# Mutating a minibinder against a putative tRNA methyltransferase

The target is a putative tRNA (cytidine(34)-2'-O)-methyltransferase from Spirochaetota, possibly one domain of it.

Target sequence: MIIENNWLNIALYKPQIPQNTGNIGRTCVGLNIALHIIGKPAFFLDDKAVRRAGLDYWEYLKLIQYDSFEDFFKKNPDKNFYFFTKKGKHLVFDVSFHKSDFMIFGQETEGLPAWILEKYEDFTVQFPMSDQVRSFNLSNTVASASFEAYRQIFSKEPRCQKR

Starting binder sequence: MAVKDMTLDELVALLAEFSPNEEYAQMRERIRGELEEALAGSGDTDEIRSLYRRLYFAMLLEIDAAREEAARQ

Here is the predicted structure of the unmutated complex.
């Protein structure tokens, strides 16, 4: 199957767990998604810590790094940004995703900074989740969001288009 | 009123209180032109919503840049 290159952007704010970032990198390579890292991760992206997860595909990953959210927005000024958080204003299935959109995810333990979530409240997105867990694993959330965007953008059988 | 709760017209009025940032102003006007064309033509609802979101977010960034510049003075 041929998938268009770099049709979506995933951004991780200061990721903490190398295995999650490795799994997300695999998803990005498999779907031809660009991966963006905002701020300094808790581990080294370019050393053997990431490779210990058996990530032979890392060489195919389009990876861009930024010093901060300020640096990130300055370099990506005209985009649709979606900030994923537990109690986002919009359900993921109610958002219309378009090519070149950014899906932005926070740290495994702390999520996105409060100032981001407050300032960009209208751009926050959540998944449905029962109260039996505190959160989903970051890599699972990224994969689920990526495939929902893929379904919306590349579905060849709109119901009528299904609308 | 917090910036995040302002309409596009209210944001334009707020921006008028600052010295313009040329790069952000040019981007804002480009996106606004695209939105106006979509509204006047047969642009679908999804395209219009996407342009509105891009325009709104761009204006939030423009306000930040304007406030940052004013704080340096």
């Amino acid at each position: 199957m041929i998938i268009e290159n770099n049709w979506l952007n995933i951004a991780l704010y200061k990721p903490q767990i190398p295995q999650n970032t490795g799994n997300i990198g695999r998803t990005c390579v498999g779907l031809n998604i660009a991966l963006h890292i905002i701020g300094k991760p808790a581990f080294f992206l370019d050393d053997k810590a990431v490779r210990r997860a058996g990530l032979d595909y890392w060489e195919y990953l389009k990876l861009i790094q930024y010093d901060s959210f300020e640096d990130f927005f300055k370099k990506n000024p005209d985009k649709n940004f979606y900030f994923f958080t537990k109690k986002g204003k919009h359900l993921v299935f109610d958002v219309s995703f378009h090519k070149s959109d950014f899906m932005i995810f926070g740290q495994e333990t702390e999520g996105l900074p409060a100032w981001i979530l407050e300032k960009y409240e209208d751009f926050t997105v959540q998944f449905p989740m029962s109260d039996q867990v505190r959160s989903f694993n970051l890599s699972n959330t990224v994969a689920s969001a990526s495939f929902e965007a893929y379904r919306q953008i590349f579905s060849k059988e709109p119901r009528c288009q299904k609308r | 009123m917090a910036v995040k709760d302002m309409t596009l017209d209210e944001l334009v009025a707020l921006l008028a209180e600052f010295s313009p940032n040329e790069e952000y102003a040019q981007m804002r006007e480009r996106i606004r032109g695209e939105l106006e064309e979509a509204l006047a033509g047969s642009g679908d609802t999804d395209e219009i919503r996407s342009l509105y979101r891009r325009l709104y977010f761009a204006m939030l960034l423009e306000i930040d840049a304007a406030r940052e510049e004013a704080a340096r003075q």

All structures and effects on binding described here come from a model, and nothing has been measured experimentally.

## R53K/E68D

In the binder's third helix, R53 hydrogen-bonds to target Y82 and rests against Y82 and F123, while E68 lies near the like-charged target E70. What happens when both are shortened but keep their charges?

Prediction: Binding is much weaker, and the mutant has no reliable binding position. Lysine may be a poor substitute for arginine's flat, hydrogen-bonding tip, although the two mutations cannot be separated. The starting design stays.

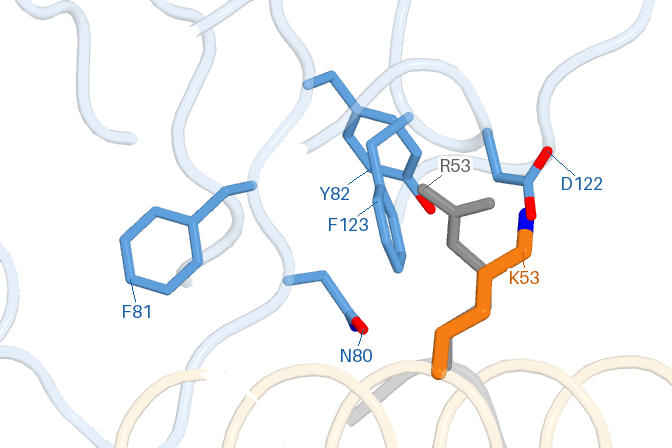
Binder R53K near target N80, Y82 and F123, with the old side chain gray, the new one orange and target residues blue. These views use one predicted model apiece and draw its polar contacts as dashes; only those that persist from model to model count as bonds in the text.

## R54K/F57M

Further along that helix, binder R54 forms a salt bridge with target D78 and touches N80. Binder F57 nestles among target F73, F81, F83, Y120 and F123. How do lysine and methionine fare in their places?

Prediction: Computed binding drops sharply, and the model cannot place the binder with confidence. Keeping a positive charge and a hydrophobic group is apparently insufficient, perhaps because shape matters too. Neither mutation is kept.

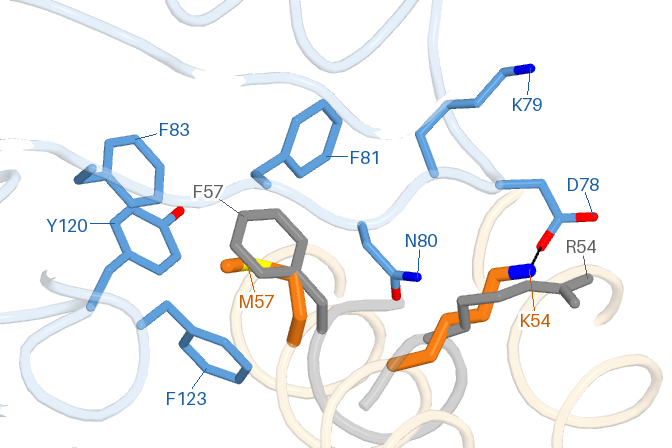
Binder R54K/F57M with target D78, N80, F81, F83, Y120 and F123.

## M27V/S50N

Binder M27, in the second helix, lies against target P77 and D78. Binder S50, in the third, hydrogen-bonds to target N80. What is the effect of a compact valine and a longer polar asparagine?

Prediction: Binding is stronger. V27 keeps both contacts, while N50 bonds to target N80 and H98 and leans on the histidine. Binder D46 gains a hydrogen bond to H98, binder R53 gains one to N80, and binder L61 reaches target P77. The richer polar network may explain the gain, though neither mutation is tested alone. This becomes the best design so far.

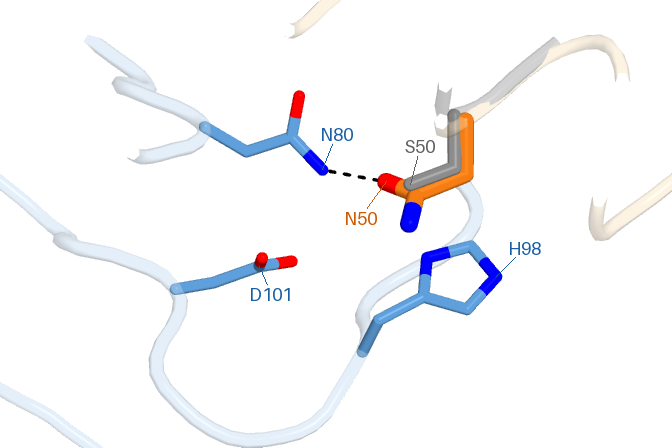
Binder S50N with target N80, H98 and D101.

## I31L

Binder I31, in the second helix, sits against D78 in a target loop. Does moving the side chain's branch point matter?

Prediction: Yes, computed binding goes up. L31 still touches D78, and binder R54 trades its salt bridge with that residue for a bond to its backbone. Hydrogen bonds from binder N50 to target H98 and binder R53 to target Y82 drop out of this model. The contacts do not readily explain the gain, though leucine generally suits helices better than isoleucine. I31L is carried forward.

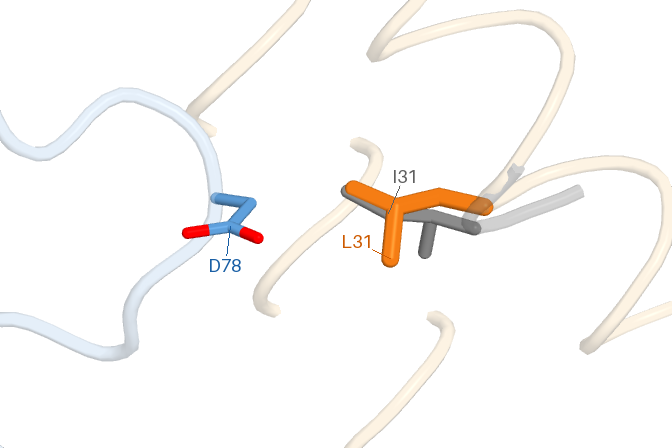
Binder I31L beside target D78.

## K4H/R54Y

Binder K4, in a loop near the start of the chain, forms a salt bridge with target E121. Binder R54 bonds to the target's D78 backbone and lies along K79 and N80. Can rings replace these two charged side chains?

Prediction: The effect is strongly negative, with no dependable arrangement of the complex. Both positions lose a full positive charge near acidic target residues, and a rigid tyrosine may fit the loop poorly. The best design so far is unchanged.

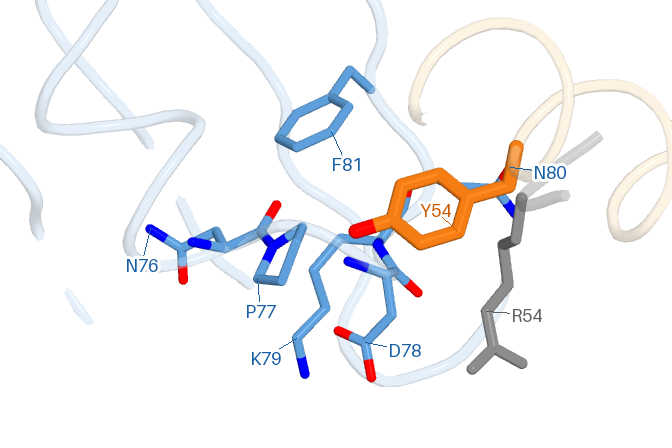
Binder R54Y laid onto the earlier design's pose, with target D78, K79 and N80.

## Y56K/L60M

One turn apart in the binder's third helix, Y56 contacts target F123 and L60 contacts target Y120. What follows from putting two long, flexible side chains here?

Prediction: Binding is improved. K56 forms a salt bridge with target D122, and M60 spreads across target K119 and Y120. These additions plausibly outweigh the lost contacts of binder N50 with target N80 and binder L61 with target P77. Both mutations join the best design so far.

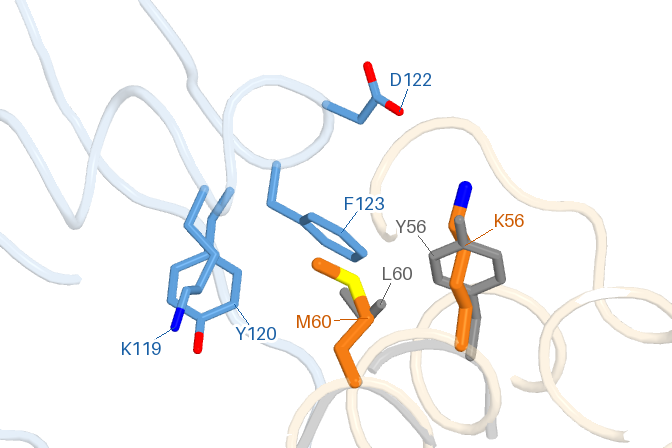
Binder Y56K/L60M with target K119, Y120, D122 and F123.

## L31F/F57T

Binder L31 touches target D78, and binder F57 sits in the target's cluster of five aromatic residues. How does the design respond when the first grows and the second shrinks?

Prediction: Computed binding falls steeply, and the binder's placement becomes uncertain. A small polar threonine probably leaves the aromatic pocket underfilled, and a ring at 31 may crowd the target loop. The mutant is dropped.

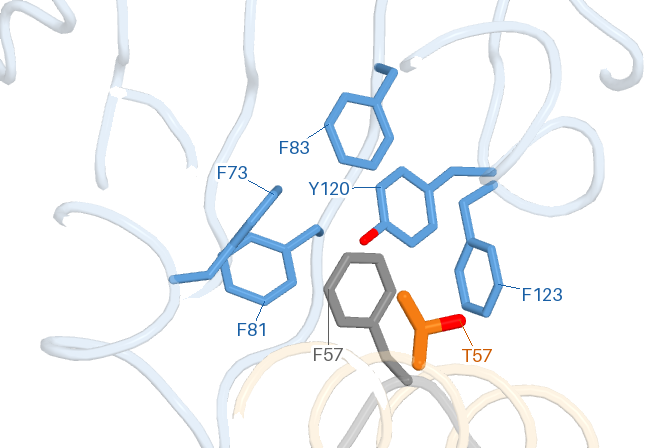
Binder F57T laid onto the earlier design's pose, with target F73, F81, F83, Y120 and F123.

## K4Y/R53F

Binder K4 pairs with target E121. Binder R53 now hydrogen-bonds to target N80 and the F81 backbone while resting on Y82 and F123. What do aromatic replacements do?

Prediction: The pair is very harmful to modelled binding, and no trustworthy complex emerges. Phenylalanine could touch the neighboring rings but cannot supply arginine's hydrogen bonds to the target strand. Removing the charge at 4 may also contribute. Both original residues stay.

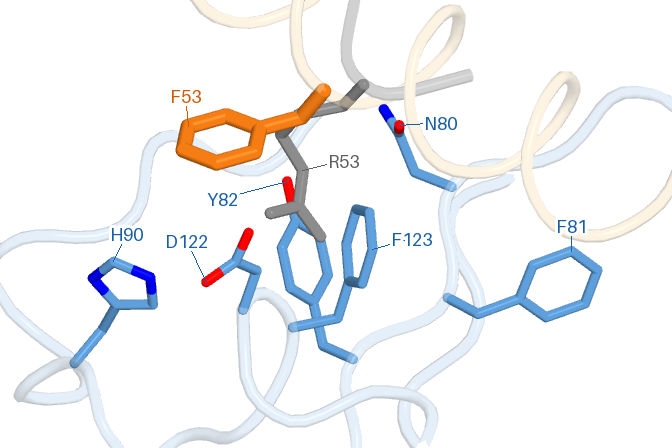
Binder R53F with target N80, F81, Y82 and F123.

## F57M

Binder F57 contacts target F73, F81, F83, Y120 and F123. With no accompanying mutation, can methionine do the same job?

Prediction: Binding is reduced. M57 reaches four of those residues but misses F73. Nearby, binder M60 gains target F123, binder N50 regains its bond to target N80, and binder R54 leaves target K79 and the D78 backbone for a salt bridge with D78. A broad ring seems to fill this pocket better than a flexible chain, so F57 remains.

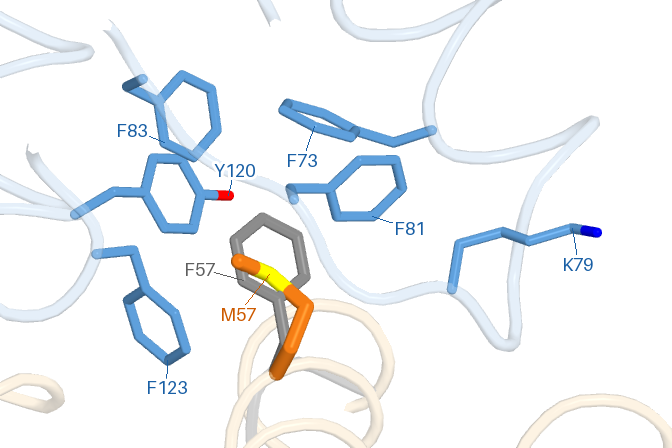
Binder F57M among target F73, F81, F83, Y120 and F123.

## V27S/R53K

Binder V27 covers target P77 and D78, and binder R53 engages target N80, F81, Y82 and F123. What happens with serine and lysine at these sites?

Prediction: Computed binding goes down a long way. S27 only grazes P77, and K53 makes just a hydrogen bond to Y82. New bonds from binder N50 to target N80 and binder D64 to target Y120 do not compensate. Lost surface contact at both sites and the lost grip on the target backbone are likely causes. Neither mutation is adopted.

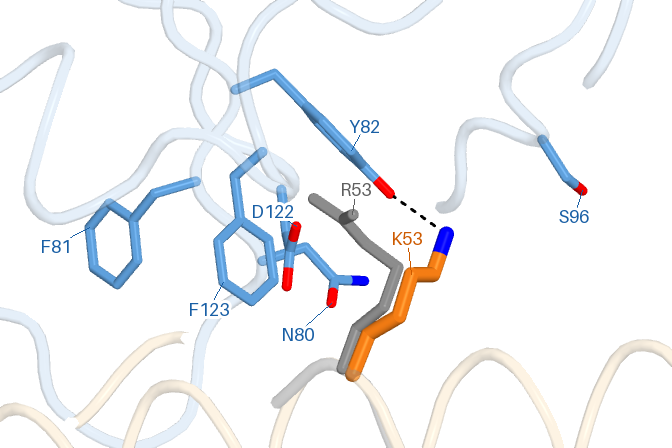
Binder R53K with target N80, F81, Y82 and F123.

## Y24F

Binder Y24, in the second helix, rests on target P77. What does removing its hydroxyl do?

Prediction: Binding is essentially unchanged. F24 meets P77 as tyrosine does, suggesting that the ring provides the contact and the hydroxyl adds little. The best design so far keeps Y24.

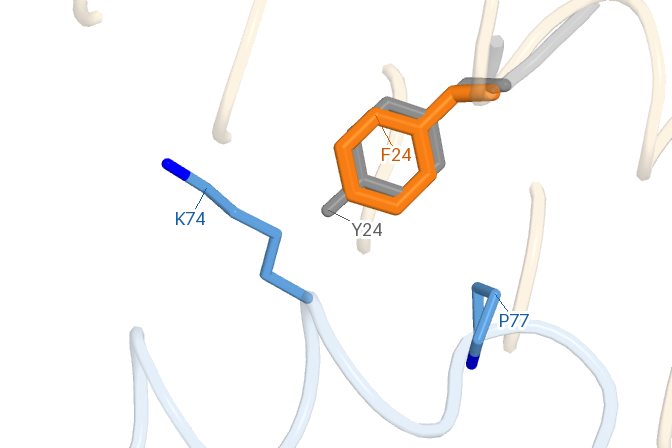
Binder Y24F near target K74 and P77.

## F57L/L61D

Binder F57 occupies the aromatic pocket, and binder L61, a turn later, touches target F73. How are leucine at 57 and aspartate at 61 received?

Prediction: Binding is far weaker, and the model finds no convincing way to dock the mutant. Leucine offers less surface than phenylalanine, while aspartate brings a charge to a hydrophobic patch. Either could be responsible, and both are discarded.

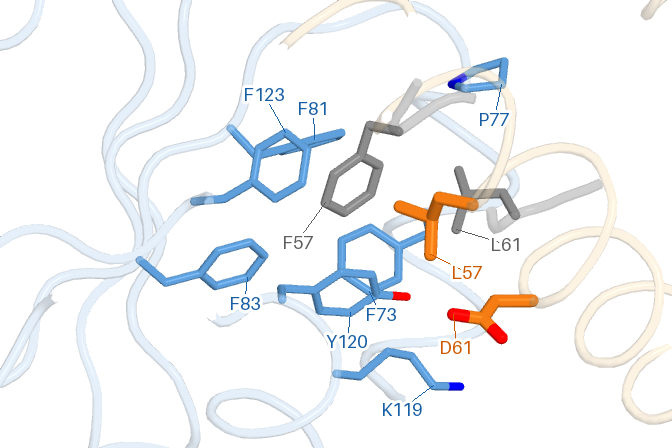
Binder F57L/L61D laid onto the earlier design's pose, with target F73, F81, F83, Y120 and F123.

## K56Y

Binder K56 forms a salt bridge with target D122. What happens if the starting tyrosine returns while M60 stays?

Prediction: The effect on binding is large and negative. Y56 touches target F123 again and binder N50 bonds to target N80, but the salt bridge is gone. This single mutation shows that lysine is favored over tyrosine here, plausibly because it complements the acidic target loop. K56 is retained.

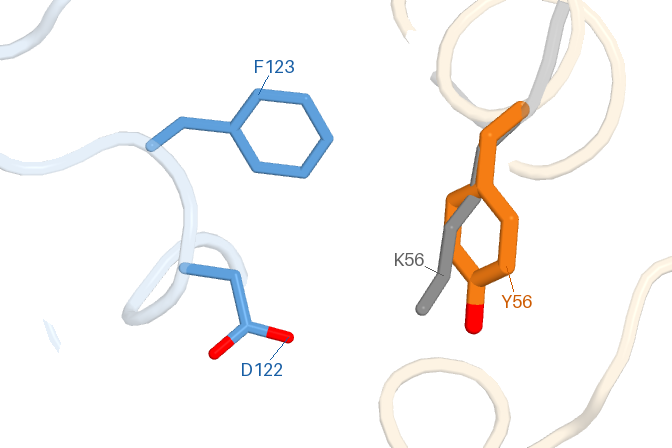
Binder K56Y with target D122 and F123.

## M60A

Binder M60 lies across K119 and Y120 of a target helix. How much changes when it is trimmed to alanine?

Prediction: Computed binding is greatly reduced. A60 hardly reaches Y120 and loses K119, so this position appears to need a sizeable nonpolar side chain. That does not establish how much methionine adds over the starting leucine. M60 stays.

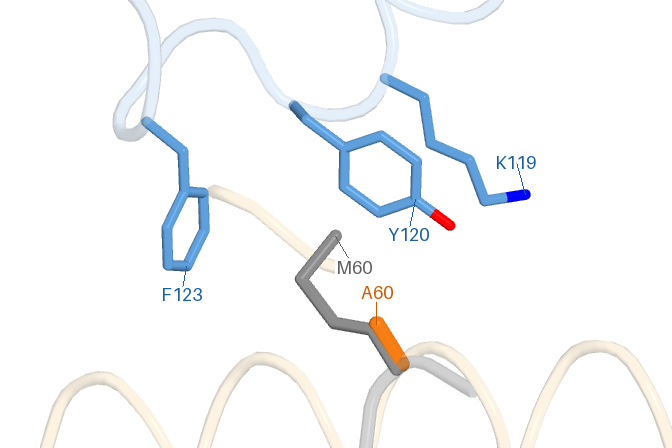
Binder M60A with target K119, Y120 and F123.

## L61F/E68M

Binder L61 touches target F73, while binder E68, near the end of the third helix, has no consistent partner. What does more hydrophobic surface here achieve?

Prediction: The pair is harmless, with no clear gain in modelled binding. F61 contacts target F73 and K74, and M68 brushes target E70. Binder K4 and K56 pick up target K119 and F123 respectively, but binder V27 loses target P77, and binder R54 swaps its K79 and backbone contacts for the D78 salt bridge. Gains and losses may cancel. The mutant is not carried forward.

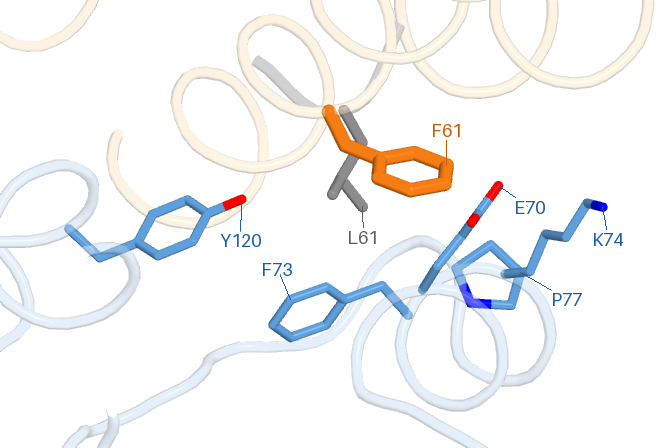
Binder L61F with target F73, K74 and P77.

## K4M/V27T

Binder K4 pairs with target E121, and binder V27 contacts target P77 and D78. What results from removing a charge at one site and adding a hydroxyl at the other?

Prediction: Computed binding goes down. M4 lies along target Y120, E121 and D122, while T27 keeps only D78. Binder K56 loses its salt bridge, binder R54 again shifts to the D78 side chain, and binder N50 bonds to target N80. Poorer cover of P77 and the lost charge pairs at E121 and D122 could each contribute. The best design so far stands.

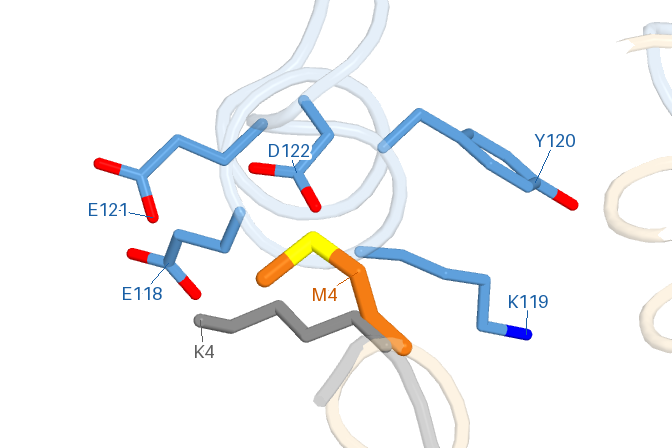
Binder K4M with target Y120, E121 and D122.

## K4A/N50Y

Binder K4 bridges to target E121. In the best design so far, binder N50 is modelled both touching and hydrogen-bonding to target H98. How does a small residue at 4 combine with a large one at 50?

Prediction: Binding stays about the same. A4 skims target K119 and D122, and Y50 rests against target N80 and H98. The salt bridges from binder positions 4 and 56 both disappear, so neither seems indispensable, although tyrosine's packing may offset their loss. Neither mutation is kept.

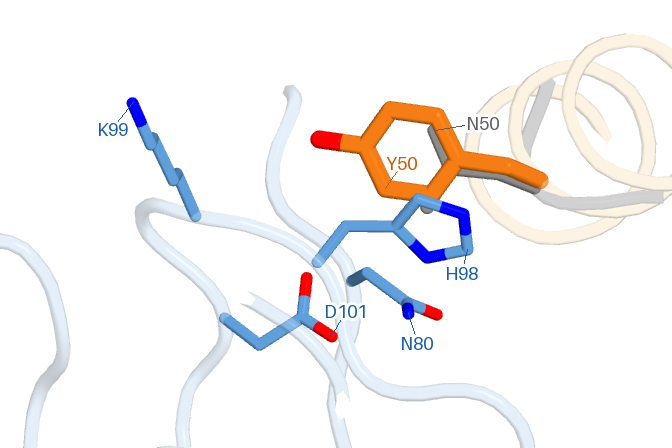
Binder N50Y with target N80, H98 and D101.

## N50T/K56N

Binder N50 engages target H98, and binder K56 pairs with target D122. Can threonine and asparagine, both polar and uncharged, take over?

Prediction: Binding is much weaker, and the complex cannot be modelled with confidence. Threonine may fall short of H98, and asparagine lacks lysine's reach and charge. Their separate effects are unknown, and the mutant is set aside.

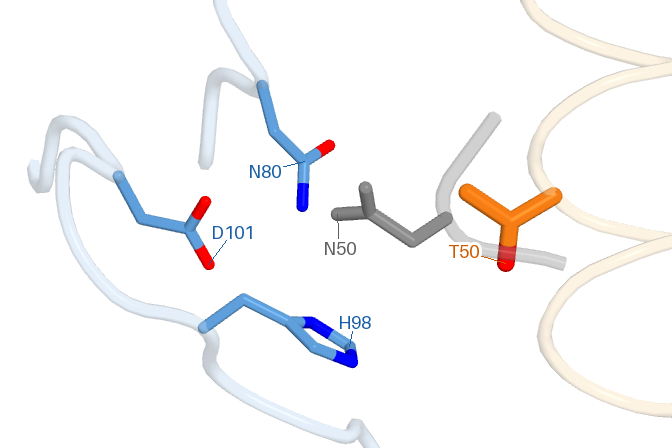
Binder N50T laid onto the earlier design's pose, with target N80, H98 and D101.

## The overall best design

The best design carries M27V/I31L/S50N/Y56K/L60M. Its predicted binding is much stronger than that of the start, and its interface is modelled with confidence.

Final binder sequence: MAVKDMTLDELVALLAEFSPNEEYAQVRERLRGELEEALAGSGDTDEIRNLYRRLKFAMMLEIDAAREEAARQ

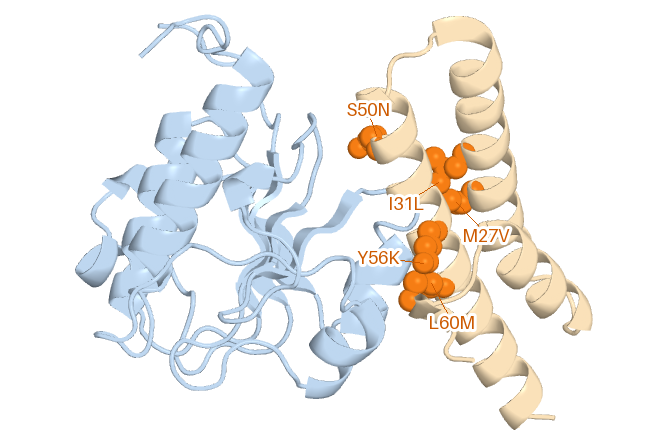
The whole final complex, with the target pale blue, the binder pale orange and side chains that differ from the start shown as orange spheres.

## What this target wants from a binder

The predictions favor a hydrophobic center on the binder's third helix: phenylalanine at 57 in the pocket of target F73, F81, F83, Y120 and F123, a long nonpolar residue at 60 over target K119 and Y120, and leucine or possibly phenylalanine at 61 against F73.

Around that center, they favor arginine at 53 for target N80 and the F81 backbone, arginine at 54 for the D78 loop, and lysine at 56 near D122. The evidence for the arginines comes only from paired mutations. Binder position 50 seems to need enough reach to meet target H98, which asparagine and tyrosine both have.

On the binder's second helix, a ring at 24, valine at 27 and leucine at 31 suit target P77 and D78. Binder R30, D46 and D64 add polar contacts with target D78, S96/H98 and K119 respectively, but are untested. Binder positions 4 and 68 appear more tolerant.

The predictions argue most directly against methionine at 57, alanine at 60 and tyrosine at 56. Paired mutations also caution against other smaller residues at 57, polar residues at 27, aspartate at 61, and replacing either interface arginine at 53 or 54, even with lysine.